# Binder substitutions against a cupin domain protein

The target is (S)-ureidoglycine aminohydrolase cupin domain-containing protein.

Target sequence: MSEIQVVEAPGADEIAEAKKWPTWDCEPSKFPWSYSQTETCYVLEGHVTVTPDGSQPVEIKAGQMATFPKGMKCTWEVHTYIKKHYNFE

Starting minibinder sequence: GKKFEKKHRRVDFRINKNVKVRLEVYFLSEDTMLIMLRITIKGKPIFNMQVTATKKDAAEALKEMHEEFKDDSEDVKESFKRARKVLRKVIKNQ

Folding the sequences together gives this model.
Amino acid sequence: MSEIQVVEAPGADEIAEAKKWPTWDCEPSKFPWSYSQTETCYVLEGHVTVTPDGSQPVEIKAGQMATFPKGMKCTWEVHTYIKKHYNFE
Amino acid sequence: GKKFEKKHRRVDFRINKNVKVRLEVYFLSEDTMLIMLRITIKGKPIFNMQVTATKKDAAEALKEMHEEFKDDSEDVKESFKRARKVLRKVIKNQ
């Protein structure tokens, strides 16, 4: 099972492509989450900690891209209102 | 192709003043979709989940989500009931 991949400074072409994807947003909260498909996202606003079950937490914030592998179970902790573009494989 | 351009539908609706439901459907193919459901009570998300299902199995997938959540309150029951109705309409209107 692959780990969460974070790109801290994605290139302009990658950002432009990501901005064509639908958006998702969420108020501060904490919830369990399971990925039934691999997701790639670009975070427009906010800050989240995603902790895969049995693994170390990963911080993701505005300006970054992240890829979440299919089959991963985790906990999301949304610290500030988050908005992201997202795409499923 | 054009048909694979990731059709996405989002429907927000309220059960009552305190309970908001968001259903999102992300079509992966003509027959397969990713369903995301969020229930928010008094501004706080209390349920967030995604599953992949075929059109045939979509209503059962929501039923299984509810069973796994194990919350029998009237607000949650109504949220899932309405979500199944909305999902059927979204699938029909694809």

Every structure and binding outcome here is a computed prediction, with no experimental measurement behind it.

## 1. Arg38→Lys

Binder Arg38, in strand 3, lies against target Trp24 and Cys26 and hydrogen-bonds to the Asp25 backbone. What does lysine do here?

Prediction: The variant ranks lower than the start. Lysine keeps the hydrogen bond but loses the packing, suggesting that arginine's broad guanidinium group supplies more than charge.

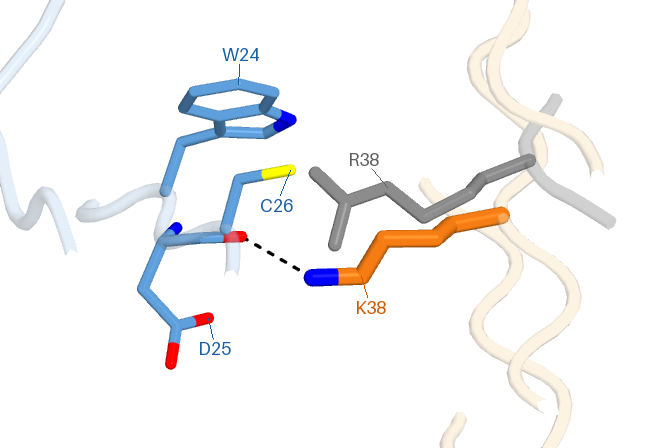
Arg38→Lys beside target Trp24, Asp25 and Cys26, with the old side chain gray, the new one orange and target residues blue. These views use one predicted model apiece and draw its polar contacts as dashes; the text counts only contacts that most of the models share.

## 2. Asn48→Val

Binder Asn48, in strand 4, rests on target Phe31 and Trp33. How does valine compare?

Prediction: It ranks about level with the start, so Asn48 stays. Valine meets the same rings, which seem to accept either a polar or a nonpolar small neighbor.

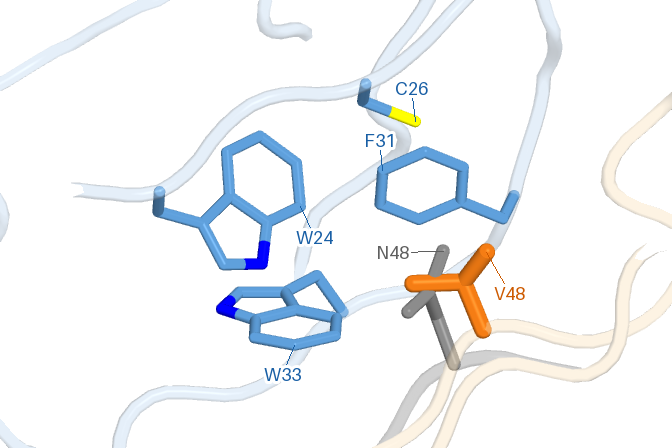
Asn48→Val with target Trp24, Cys26, Phe31 and Trp33.

## 3. Arg38→Glu

What follows from reversing the charge of binder Arg38, which contacts target Trp24, Asp25 and Cys26?

Prediction: The variant is predicted to bind worse than the start. Glutamate hardly reaches these residues, probably because it is shorter, cannot donate the hydrogen bond and may be repelled by Asp25.

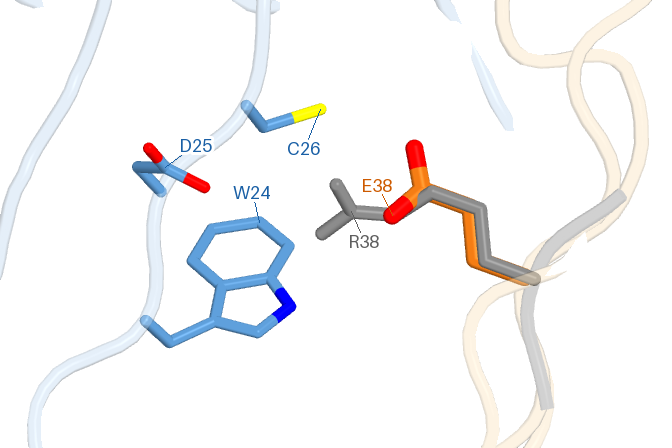
Arg38→Glu with target Trp24, Asp25 and Cys26.

## 4. His8→Leu + Leu34→Phe + Met36→Ile

Binder His8, in strand 1, touches target Pro22 and hydrogen-bonds to Tyr86. In strand 3, binder Leu34 meets target Gln37 and Phe88, and binder Met36 meets target Tyr86 and Phe88. What if all three change?

Prediction: The variant ranks far lower than the start. The new residues cannot be placed reliably against the target, so contacts offer no explanation, and this variant alone cannot single out a cause.

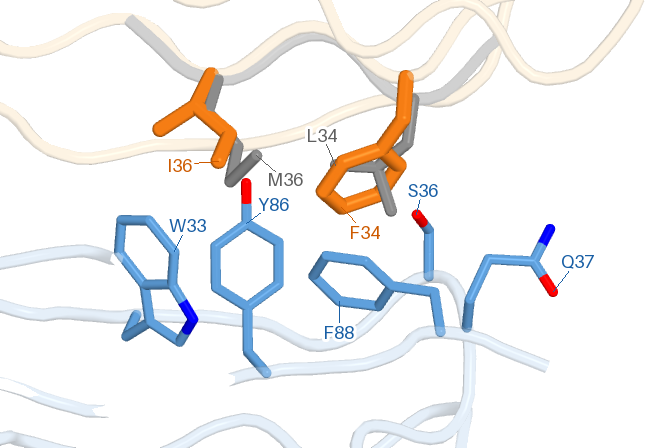
Leu34→Phe + Met36→Ile with target Trp33, Ser36, Gln37, Tyr86 and Phe88.

## 5. Glu24→Gln

Binder Glu24, in strand 2, only grazes target Thr23, Trp24 and Tyr86. How does its neutral counterpart fare?

Prediction: Glutamine is expected to enhance affinity, giving a new best design so far. It hydrogen-bonds to the target's Thr23 backbone, and binder Arg22 gains a bond to the target's Asp25 backbone. The likely advantage is that an amide can donate a hydrogen bond, whereas a carboxylate cannot.

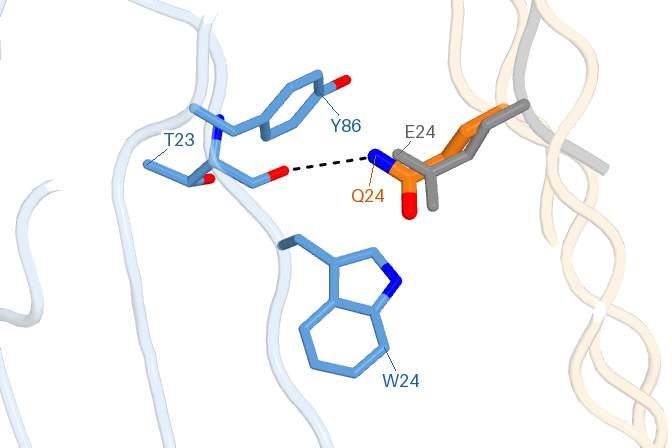
Glu24→Gln with target Thr23, Trp24 and Tyr86.

## 6. Leu28→Arg

Binder Leu28, in a loop, leans on target Gln37. What is the effect of arginine?

Prediction: The variant ranks lower than the best design so far. Arginine keeps the packing and adds hydrogen bonds to target Gln37 and the Glu89 backbone, so the contacts do not explain the decline.

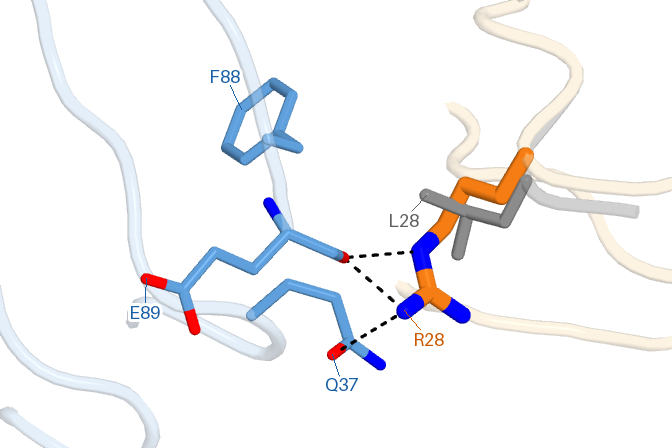
Leu28→Arg with target Gln37, Phe88 and Glu89.

## 7. Met36→Ile

Binder Met36 lies across target Tyr86 and Phe88. What does isoleucine do on its own?

Prediction: This variant is predicted to bind far worse. Isoleucine keeps Phe88 but loses Tyr86, suggesting that a shorter, branched side chain cannot span both rings. This substitution could account for much of the decline in variant 4.

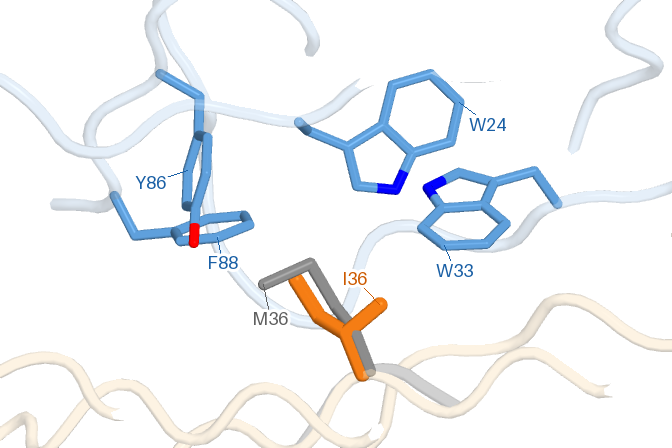
Met36→Ile with target Trp24, Trp33, Tyr86 and Phe88.

## 8. Val51→Thr

Binder Val51, in strand 4, makes only glancing contact with target Ser36. Does a hydroxyl group matter here?

Prediction: The ranking is essentially unchanged, and Val51 stays. Threonine is just as peripheral, which may explain the tolerance, although binder Thr52 loses its hydrogen bond to target Gln37.

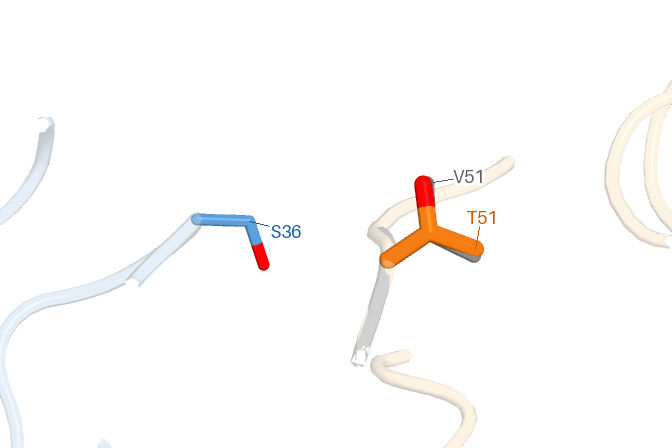
Val51→Thr with target Ser36.

## 9. Lys6→Asn + Met49→Tyr + Gln50→Tyr

Binder Lys6, in a loop, skims target Asn87 and Phe88. In strand 4, binder Met49 grazes target Trp33, while binder Gln50 nestles against target Trp33, Ser34, Tyr35 and Phe88 and hydrogen-bonds to Ser36. How does the combination rank?

Prediction: It ranks far lower. Binder Asn6 has no lasting contact, and Tyr49 meets target Pro32. Binder Tyr50 keeps target Trp33 and Ser34, bonding to the latter's backbone, but loses Tyr35, Ser36 and Phe88. Binder Leu34, Met36 and Thr52 also lose contacts. A bulky ring at position 50 may be responsible, but its effect is not isolated.

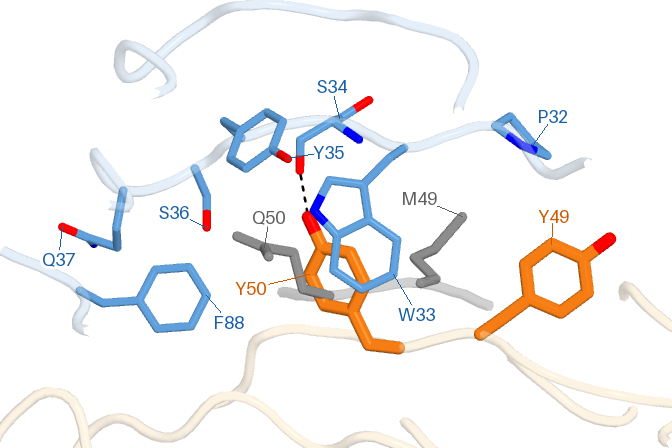
Met49→Tyr + Gln50→Tyr with target Pro32 through Gln37 and Phe88.

## 10. Lys6→Glu + His8→Phe + Pro45→Gly

Binder Lys6 skims target Asn87 and Phe88, binder His8 touches target Pro22, and binder Pro45, in strand 4, meets target Ser29. What do these substitutions do together?

Prediction: They are expected to reduce affinity. Phenylalanine still touches Pro22, but neither glutamate nor glycine holds a contact. Binder Ile46 gains packing, while Leu34 and Met36 lose some. The cause cannot be assigned to one substitution.

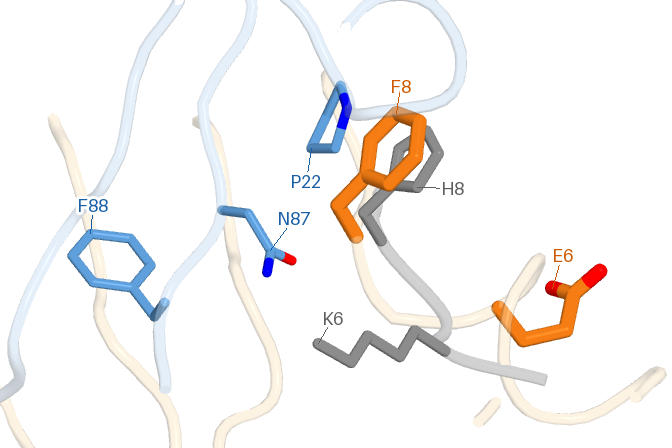
Lys6→Glu + His8→Phe with target Pro22, Asn87 and Phe88.

## 11. Tyr26→Leu

Binder Tyr26, in strand 2, sits against target Pro22, Tyr86 and Phe88 and hydrogen-bonds to Asn87. How does leucine compare?

Prediction: The two rank about equally, and Tyr26 stays. Leucine retains only Phe88, but new packing of binder Met36 against target Trp24, and of binder Thr52 against target Gln37, may compensate.

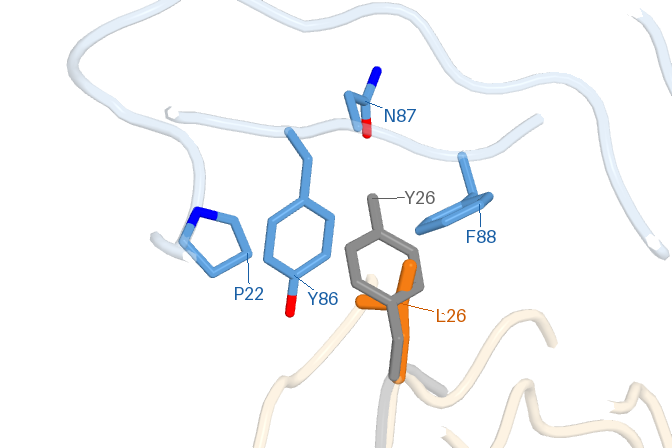
Tyr26→Leu with target Pro22, Tyr86, Asn87 and Phe88.

## 12. Met49→Asn

Binder Met49 scarcely reaches target Trp33. What happens with a shorter, polar side chain?

Prediction: The variant is predicted to bind better and becomes the best design so far. Asparagine settles against target Trp33 and hydrogen-bonds to the Ser34 backbone. A compact amide plausibly suits this strand, where a ring lies beside accessible backbone groups.

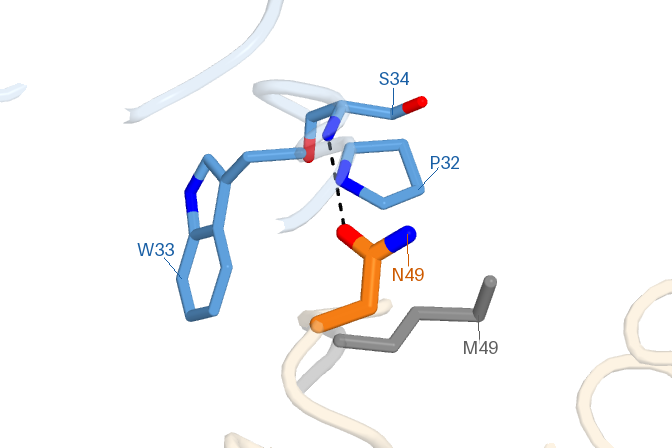
Met49→Asn with target Pro32, Trp33 and Ser34.

## 13. Tyr26→Met

Binder Tyr26 still contacts target Pro22, Tyr86 and Phe88 and bonds to Asn87. What does methionine do in its place?

Prediction: It ranks higher and is carried forward. Methionine keeps the packing partners, and binder Lys6 now supplies a hydrogen bond to target Asn87. A flexible, unbranched chain may follow this surface more easily than a rigid ring or branched leucine.

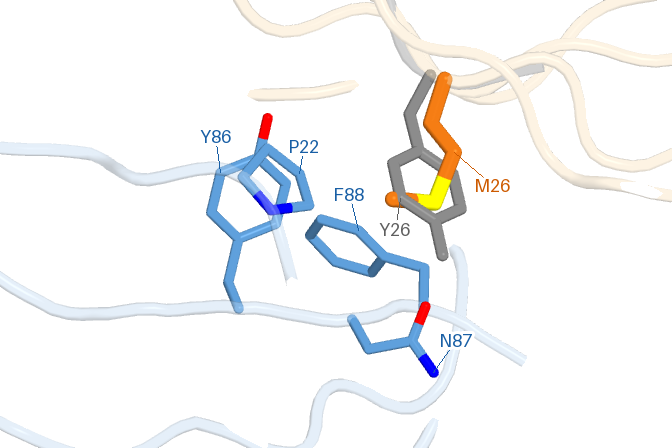
Tyr26→Met with target Pro22, Tyr86, Asn87 and Phe88.

## 14. Lys85→Glu

Binder Lys85, in helix 2, has no persistent contact with the target. Does reversing its charge matter?

Prediction: Expected affinity stays about the same, and Lys85 remains. Glutamate makes no lasting contact either, so the position is probably too remote to matter much.

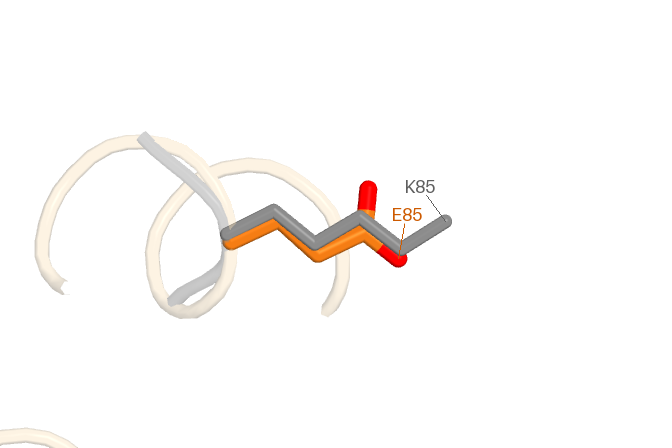
Lys85→Glu, with no target residue near enough to be drawn.

## 15. Asn49→Glu

Binder Asn49 rests on target Trp33 and bonds to the Ser34 backbone. How does glutamate fare?

Prediction: The variant is predicted to bind worse. The backbone bond survives but the Trp33 packing disappears, perhaps because a longer, charged side chain sits less comfortably against the ring.

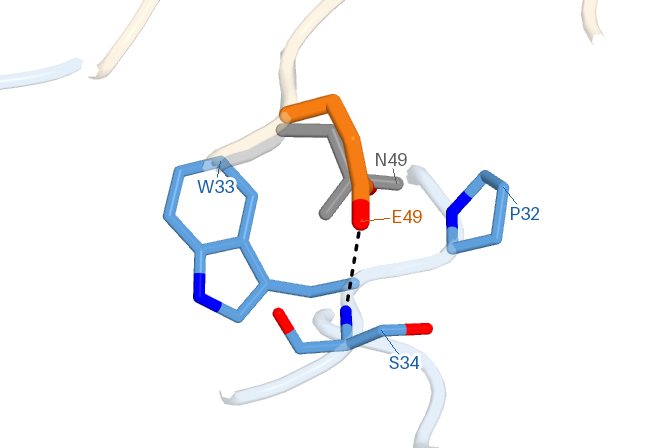
Asn49→Glu with target Pro32, Trp33 and Ser34.

## 16. His8→Ile

Binder His8 lies against target Pro22. What is the effect of isoleucine?

Prediction: It is expected to reduce affinity sharply. The Pro22 contact remains, but binder Lys6, Arg22 and Gln24 lose hydrogen bonds to target Asn87, the Asp25 backbone and the Thr23 backbone, respectively. Histidine may help keep the surrounding interface aligned.

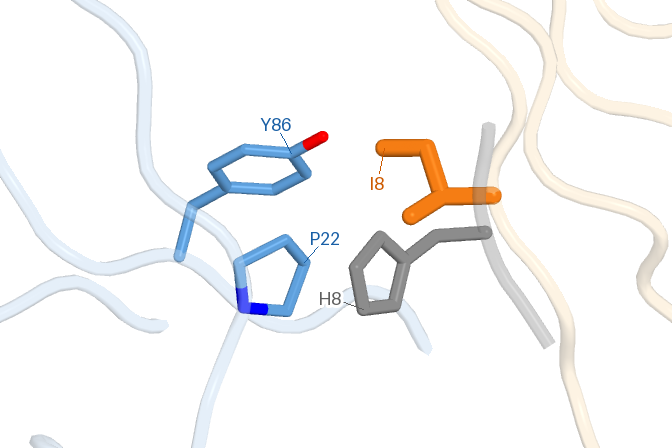
His8→Ile with target Pro22 and Tyr86.

## 17. Leu34→Val + Pro45→Val + Leu87→Ile

Binder Leu34 meets target Gln37 and Phe88, binder Pro45 meets target Ser29, and binder Leu87, in helix 2, has no stable target contact. How does this combination rank?

Prediction: It ranks higher and becomes the best design so far. Both valines keep their predecessors' partners, and isoleucine stays off the interface. Binder Gln50 trades its hydrogen bond to the target's Ser36 backbone for one to Trp33. Valine's preference for β-strands may help, but no single substitution can be credited.

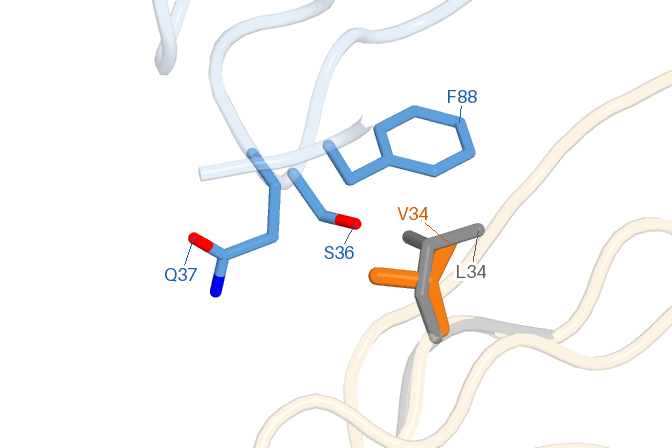
Leu34→Val with target Ser36, Gln37 and Phe88.

## 18. Met26→Gln

Binder Met26 now touches target Pro22, Tyr86, Asn87 and Phe88. What does a polar chain of similar length do?

Prediction: The variant ranks about the same, so Met26 stays. Glutamine keeps Tyr86 and Phe88 and hydrogen-bonds to Asn87 and the Phe88 backbone. These bonds may offset the loss of Pro22 and of binder Arg38's packing against target Trp24.

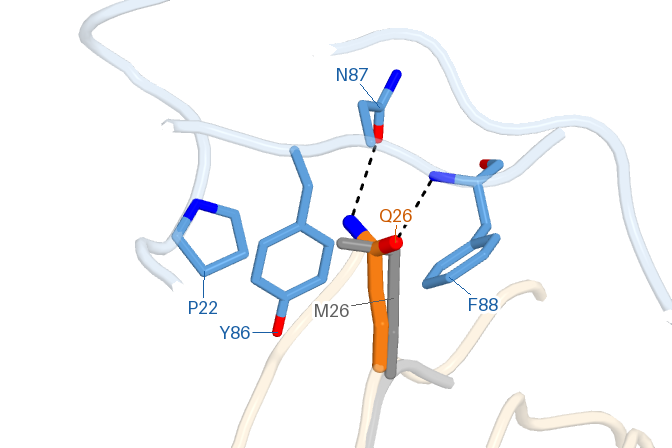
Met26→Gln with target Pro22, Tyr86, Asn87 and Phe88.

## What this target wants from a binder

The best design overall is variant 17, which ranks far higher than the start and has a confidently predicted interface. It carries Glu24→Gln + Tyr26→Met + Leu34→Val + Pro45→Val + Met49→Asn + Leu87→Ile.

Final sequence: GKKFEKKHRRVDFRINKNVKVRLQVMFLSEDTMVIMLRITIKGKVIFNNQVTATKKDAAEALKEMHEEFKDDSEDVKESFKRARKVIRKVIKNQ

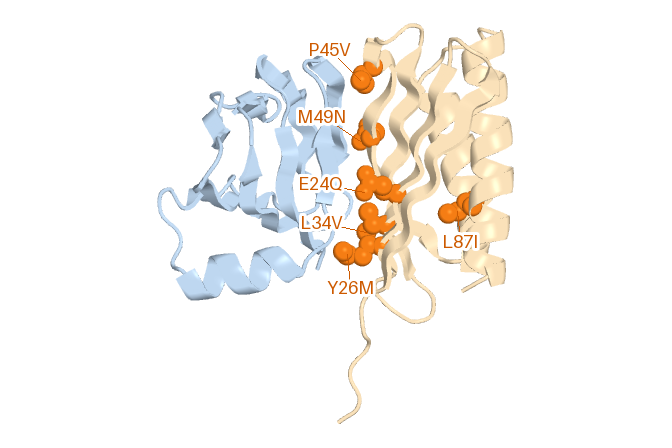
The final complex, with the target pale blue, the binder pale orange and side chains that differ from the start as orange spheres.

The predictions favor binder strands that cover the target's aromatic side chains while hydrogen-bonding to the nearby backbone. Against target Tyr86 and Phe88, they favor flexible, unbranched chains: methionine at binder position 36, and methionine or glutamine at 26. Along target Pro22 to Cys26, they favor binder His8 and the hydrogen-bond donors Gln24 and Arg38, alongside a salt bridge from binder Arg22 to target Asp25. Along target Trp33 to Gln37, the polar binder residues Asn49, Gln50 and Thr52 combine packing with hydrogen bonds. Valines at binder positions 34 and 45 are supported only as part of a combination.

In the binder, the predictions argue most strongly against isoleucine at 8 or 36 and against the combination placing tyrosines at 49 and 50. They also disfavor lysine or glutamate at 38, glutamate at 24 or 49, and arginine at 28, where added hydrogen bonds come with weaker predicted binding.